The target is a type II toxin-antitoxin system HigB family toxin from Pseudomonadota.

Target sequence: MQAWRKTIEARSFPNFAALKQTFNATDKAGDYYVFDVGGNKYRIVTSIHFNSQQLFIRHVFTHKEYDKWKP

Starting minibinder sequence: SNERELRLMLAIVKAINQQLAEQITTTAGEIRAARDSGDEEAARRLKEELAMLIEIFNPFQQKIEELEARLASQ

Co-folded model of the target and the binder:
């Protein structure tokens, strides 16, 4: 299911590239988008659905908490 | 286009700050409730959370203003 289903589904990689160009402290971690805030003091873990423009904050971590987190 | 990319990023940062603003409002209410019930330990922990939320909110608000200015100059 995993790989063949993913290859037939559209992916918004240009949207992530645009996000990274405009907000340099954004990374992708699994299915999440992670924003660095406060000079690397906090990590804001979000789910973003680009087609519907929905965003959900999933976690707000310190740097240490984020390093131990597995998505 | 560059304008479309800026509008997408603006929508994203606005969504982040809208959700932070909702949590800030909720947390402020919880602090008041904790103090009203005499639970000073809960009030203290909630104040620390509120301070963190504001510390995150402010840079995103500055980014929103920056993006709006860039769009106005397009």
């Amino acid at each position: 299911m995993q790989a063949w289903r993913k290859t037939i589904e559209a992916r918004s990689f240009p949207n992530f590239a645009a996000l990274k160009q405009t907000f340099n402290a954004t990374d992708k971690a699994g299915d999440y988008y992670v924003f660095d805030v406060g000079g690397n003091k906090y990590r804001i873990v979000t789910s973003i659905h680009f087609n519907s423009q929905q965003l959900f904050i999933r976690h707000v971590f310190t740097h240490k908490e984020y390093d131990k987190w597995k998505p | 286009s560059n304008e479309r990319e800026l509008r997408l990023m603006l929508a994203i940062v606005k969504a982040i700050n809208q959700q932070l603003a909702e949590q800030i409002t909720t947390t402020a209410g919880e602090i008041r409730a904790a103090r009203d019930s005499g639970d000073e330990e809960a009030a203290r922990r909630l104040k620390e959370e509120l301070a963190m939320l504001i510390e995150i909110f402010n840079p995103f608000q500055q980014k929103i203003e920056e993006l709006e200015a860039r769009l106005a100059s397009q």

All structures and binding effects here are computed predictions, not measurements.

## Round 1

The binder takes Glu5Ala, Glu55Ile and Lys63Gln. On the target, Glu5 touches Ala18, Lys63 touches Phe23, and Glu55 forms a salt bridge with Lys41 and a hydrogen bond with Tyr42. Predicted binding is far weaker, with no reliable placement. Isoleucine cannot make either polar bond, which may contribute.

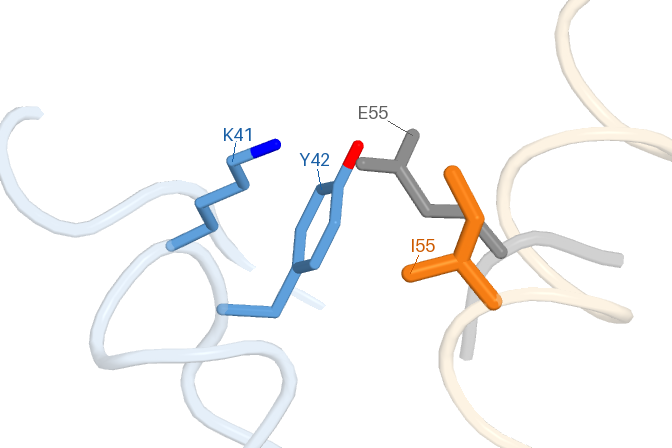
Glu55Ile beside target Lys41 and Tyr42, with the old side chain gray, the new one orange and target residues blue. Throughout, dashed lines are the polar contacts of just the one model drawn; the text counts only contacts that most of the models share.

## Round 2

Glu5Tyr and Glu55Lys come with Gln19Arg, replacing a glutamine that hydrogen-bonds to the backbone of target Leu55 and Ile57. The variant ranks far worse and cannot be placed confidently. Lysine may repel target Lys41, and arginine may fit the backbone site poorly.

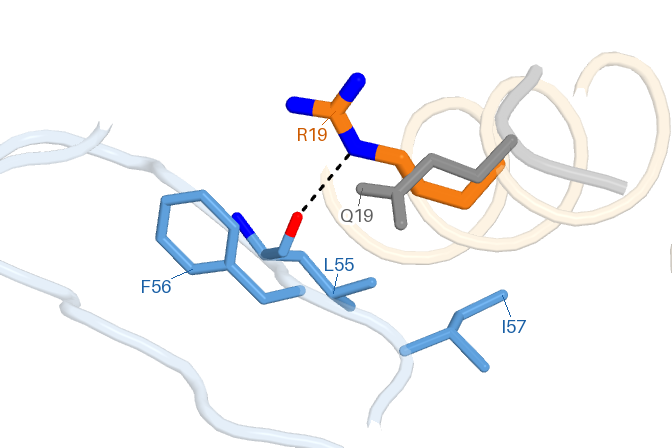
Gln19Arg beside target Leu55, Phe56 and Ile57.

## Round 3

Met9Pro changes a first-helix residue lying against target Leu19, Thr22 and Phe23. The design is predicted to bind better and becomes the parent. Pro9 keeps only Thr22, while binder Ile12 gains target Ile48 and binder Leu67 gains Thr22. Proline usually strains helices, but its smaller size may let neighbors settle closer.

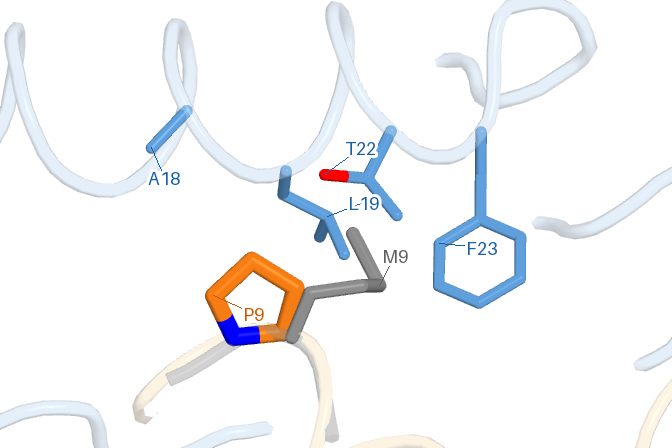
Met9Pro beside target Leu19, Thr22 and Phe23.

## Round 4

The substitutions are Leu8Phe, Ala11Leu and Gln23Met. Leu8 contacts target Asn15 and Phe50, Ala11 grazes Gln53, and Gln23 has no stable partner. The predicted effect is positive, and all three carry forward. Phe8 stays against Phe50, Leu11 rests on Gln53, and Met23 reaches target Ile57. Added nonpolar surface plausibly helps, though no single substitution can be credited.

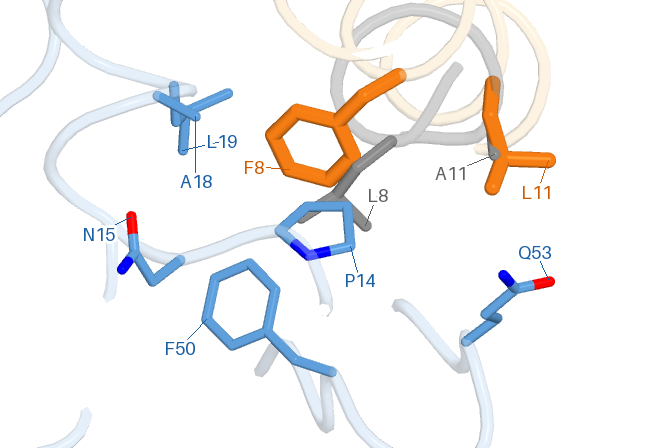
Leu8Phe and Ala11Leu near target Phe50 and Gln53.

## Round 5

Next come Glu5Arg, Val13Phe and Phe60Ile. In the parent, Glu5 brushes target Gln21 and Thr22, Val13 touches Phe23, and Phe60 covers Phe35 and Val37. This variant ranks worse. Arg5 hydrogen-bonds to Gln21 and Phe13 spreads over Leu19, Thr22 and Phe23, but Ile60 only skims the target. Losing the ring's packing may outweigh those gains.

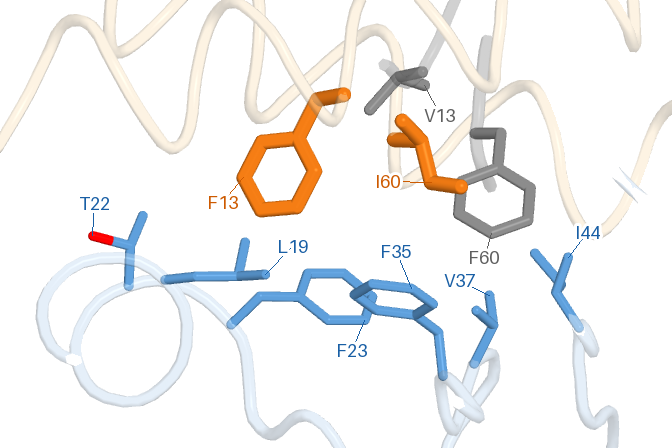
Phe60Ile and Val13Phe near target Phe23, Phe35 and Val37.

## Round 6

Phe8Met, Leu11His and Glu55Asn alter the residues facing target Phe50, Gln53 and the Lys41/Tyr42 pair, respectively. By the model, the variant is much less likely to bind, and its position is uncertain. Asparagine lacks the charge for a salt bridge, one possible cause among the three changes.

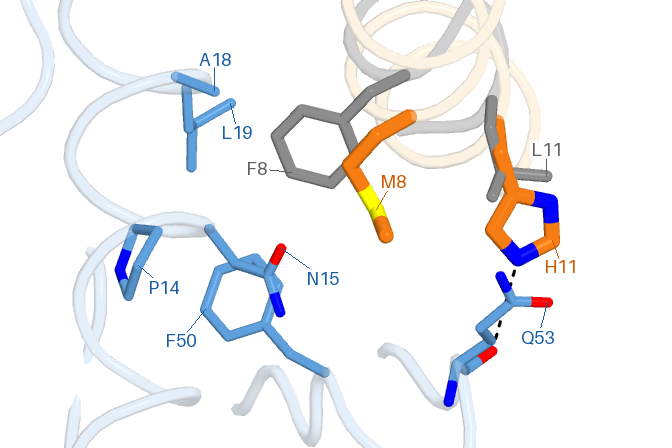
Phe8Met and Leu11His near target Phe50 and Gln53.

## Round 7

The binder takes Ile12Phe, Leu20Ser and Lys63Arg. Ile12 sits among target Leu19, Phe35 and Ile48, Leu20 meets Ile57, and Lys63 meets Phe23. The predicted effect is strongly negative, and no dependable complex emerges. Small, polar serine may leave Ile57 uncovered, but the substitutions cannot be separated.

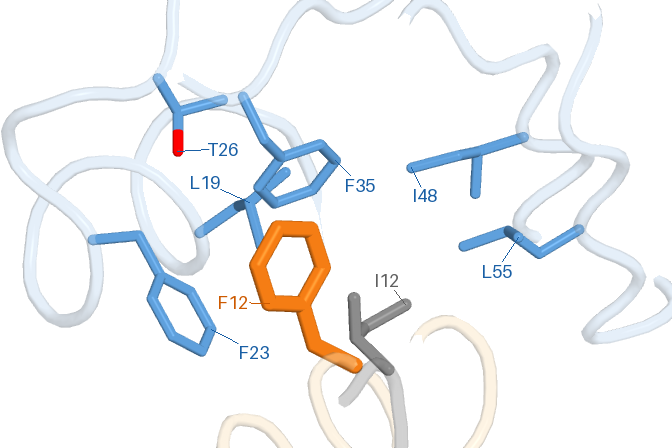
Ile12Phe, overlaid on the parent's pose, near target Leu19, Phe35 and Ile48.

## Round 8

Phe8Leu, Glu55Asp and Phe60Tyr are conservative changes opposite target Phe50, Lys41/Tyr42 and Phe35/Val37. Predicted binding is much weaker, without a trustworthy pose. Leu8 was tolerated in the starting design, so suspicion falls more on the shorter acid or on a hydroxyl entering a nonpolar patch.

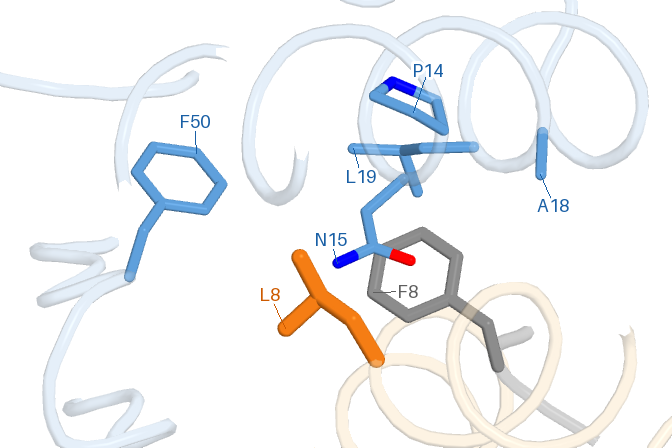
Phe8Leu near target Leu19 and Phe50.

## Round 9

This round combines Arg4Phe, Phe8Trp, Pro9Phe and Phe60Ile. The old residues touch target Ala18 (faintly), Phe50, Thr22 and Phe35/Val37, respectively. The variant ranks far worse. The binder shifts: Trp8 moves to target Trp4, Ile8 and Phe13, binder Phe9 meets Leu19 and Phe23, and Ile60 meets Phe23 and Val37. The added bulk on the first helix may not fit the original arrangement.

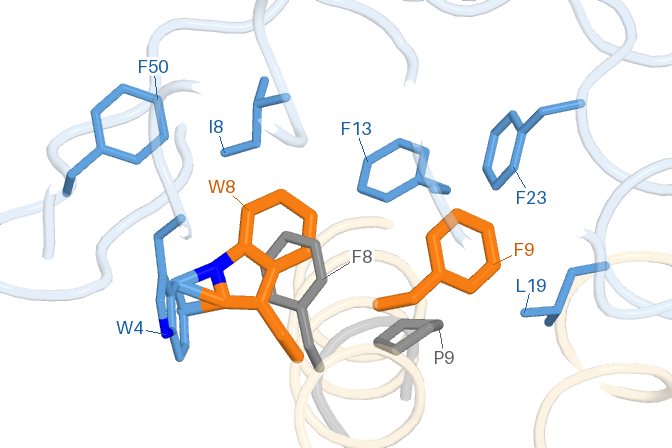
Phe8Trp and Pro9Phe, with the parent overlaid on the new pose, near target Trp4, Phe13, Leu19 and Phe23.

## Round 10

The substitutions are Phe8Thr, Glu40Thr and Ile56Ser. Phe8 contacts target Phe50, Glu40 has no regular contact, and Ile56 nestles among Val37, Tyr42 and Ile44. The design is predicted to bind far worse, and its pose changes. Thr8 hydrogen-bonds to target Gln53 and Ser56 to the Gly38 backbone, but Ser56 loses Tyr42 and Ile44. These bonds seem poor compensation for hydrophobic packing.

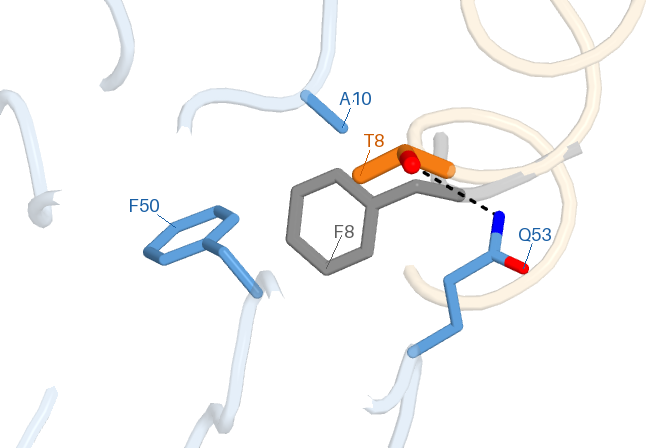
Phe8Thr, with the parent overlaid on the new pose, near target Phe50 and Gln53.

## Round 11

Val13Ser replaces a residue resting on target Phe23. Predicted binding is essentially unchanged, and the parent stays. Serine hardly reaches Phe23, and binder Ile12 and Lys63 lose target Ile48 and Phe23, respectively. These contacts appear dispensable here.

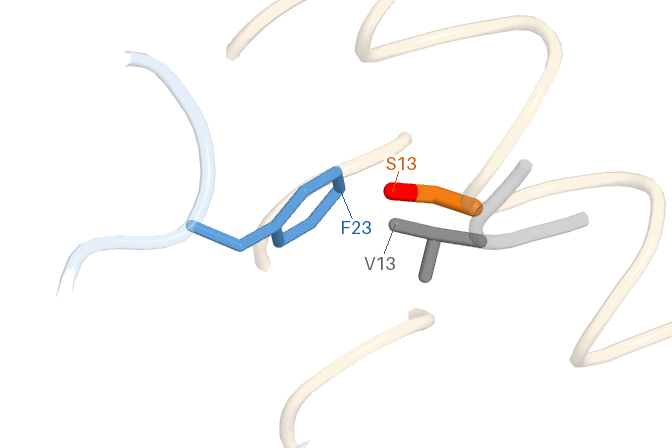
Val13Ser beside target Phe23.

## Round 12

Arg4Phe, Met52Glu and Phe60Leu are applied together. Arg4 grazes target Ala18, Met52 lies across Tyr42 and Val60, and Phe60 covers Phe35 and Val37. The variant ranks much worse and finds no convincing placement. A charge against target Val60 could be costly, as could losing the ring at binder position 60.

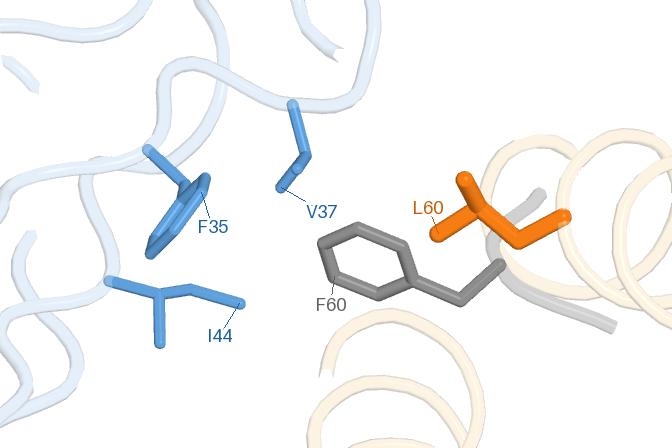
Phe60Leu near target Phe35, Val37 and Ile44.

## Round 13

Phe8Trp, Met52Phe and Phe60Trp enlarge the side chains facing target Phe50, Tyr42/Val60 and Phe35/Val37. The model finds binding far less likely and settles on no clear pose. Crowding is a reasonable guess, though its location is unknown.

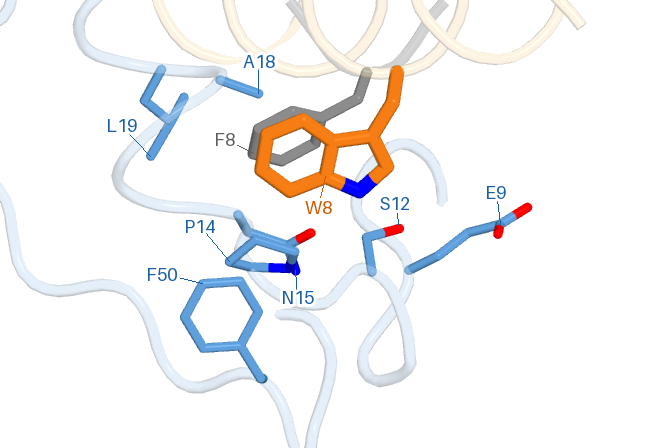
Phe8Trp near target Asn15, Leu19 and Phe50.

## Round 14

The binder takes Ala15Ile, Leu53Tyr, Glu55Asp and Arg70Lys. Ala15 touches target Leu55, Glu55 bonds to Lys41 and Tyr42, and Leu53 and Arg70 have no lasting contacts. Predicted binding is stronger, making this the new parent.

Ile15 puts a larger side chain on target Leu55, Tyr53 reaches target Val60, and Asp55 keeps both polar bonds. Lys70 remains unengaged. The extra packing may offset lost contacts, including binder Phe8 with target Phe50 and binder Phe60 with Phe35. Aspartate is evidently acceptable here, so it need not explain round 8.

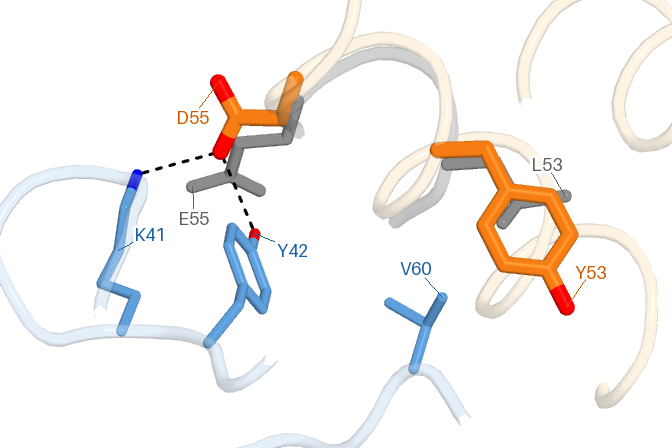
Glu55Asp and Leu53Tyr near target Lys41, Tyr42 and Val60.

## Round 15

The substitutions are Arg4Trp, Pro9Ala and Ile12Tyr. Arg4 now has no consistent partner, Pro9 touches target Thr22 and Phe23, and Ile12 contacts target Phe13, Leu19, Phe23, Phe35 and Leu55. The design ranks better, and all three are kept.

Trp4 lies on target Ala18, Ala9 retains proline's contacts, and Tyr12 turns toward Ile48, Phe50, Gln53 and Leu55. Binder Phe8 and Phe60 regain Phe50 and Phe35. Broader aromatic packing and a more helix-friendly residue 9 may both help. A ring at position 12 is therefore tolerable here, despite round 7.

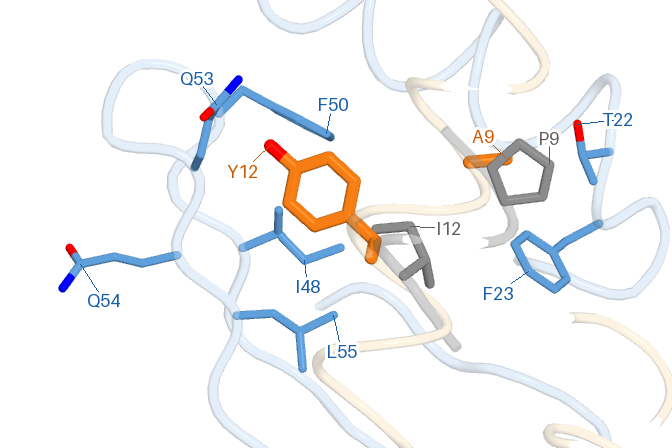
Ile12Tyr and Pro9Ala near target Thr22, Phe23, Ile48, Phe50 and Leu55.

## Round 16

Tyr12Met, Phe60Ala and Leu67Met change residues facing the target's Ile48/Phe50 patch, Phe35/Val37 and Thr22. The predicted effect is negative, so the parent stays. Met12 touches target Leu19, Gln53 and Leu55 but loses Ile48 and Phe50, Ala60 loses steady contact, and Met67 keeps Thr22. Removing the two rings probably leaves hydrophobic surface uncovered.

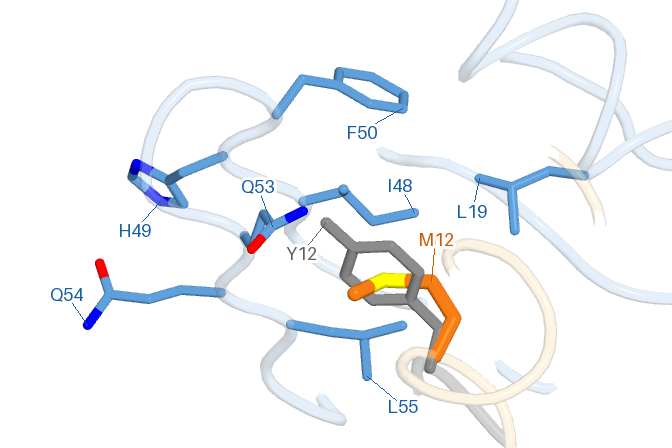
Tyr12Met near target Leu19, Ile48, Phe50 and Leu55.

## The final design

The round 15 design is the best overall. It ranks far better than the start and has a confidently predicted interface.

Final sequence: SNEWELRFALLYVKIINQQLAEMITTTAGEIRAARDSGDEEAARRLKEELAMYIDIFNPFQQKIEELEAKLASQ

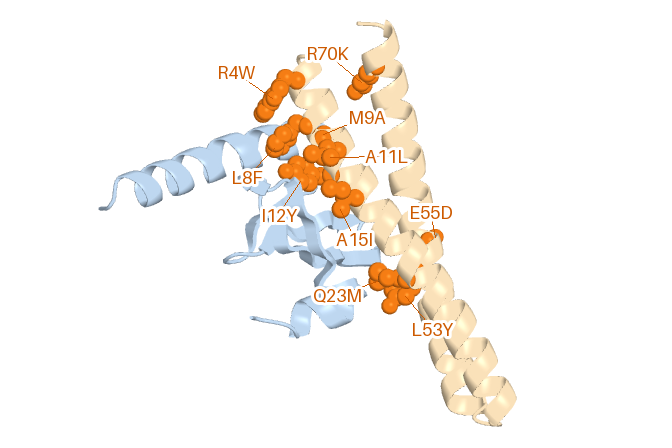
The final complex, with the target pale blue, the binder pale orange and side chains that differ from the start as orange spheres.

The predictions favor a mostly hydrophobic face spanning two helices. On the first, that means aromatics at binder positions 4, 8 and 12 against target Ala18, Phe50 and Ile48, and a small residue at 9. Aliphatic residues at 15, 16 and 20 cover target Leu55, Phe35 and Ile57, while Gln19 hydrogen-bonds to the target backbone. Position 13 tolerates serine.

On the second helix, the favored set is Met52 and Tyr53 against target Val60, Ile56 among Val37, Tyr42 and Ile44, and Phe60 over Phe35 and Val37. Position 55 suits an acid beside target Lys41 and Tyr42, although the final model clearly retains only the bond and packing with Tyr42.

The predictions argue against removing that acid, replacing Phe60, putting tryptophan at 8, or making positions 20, 52 or 56 polar. Each was tried only alongside other substitutions, so these warnings remain inferences.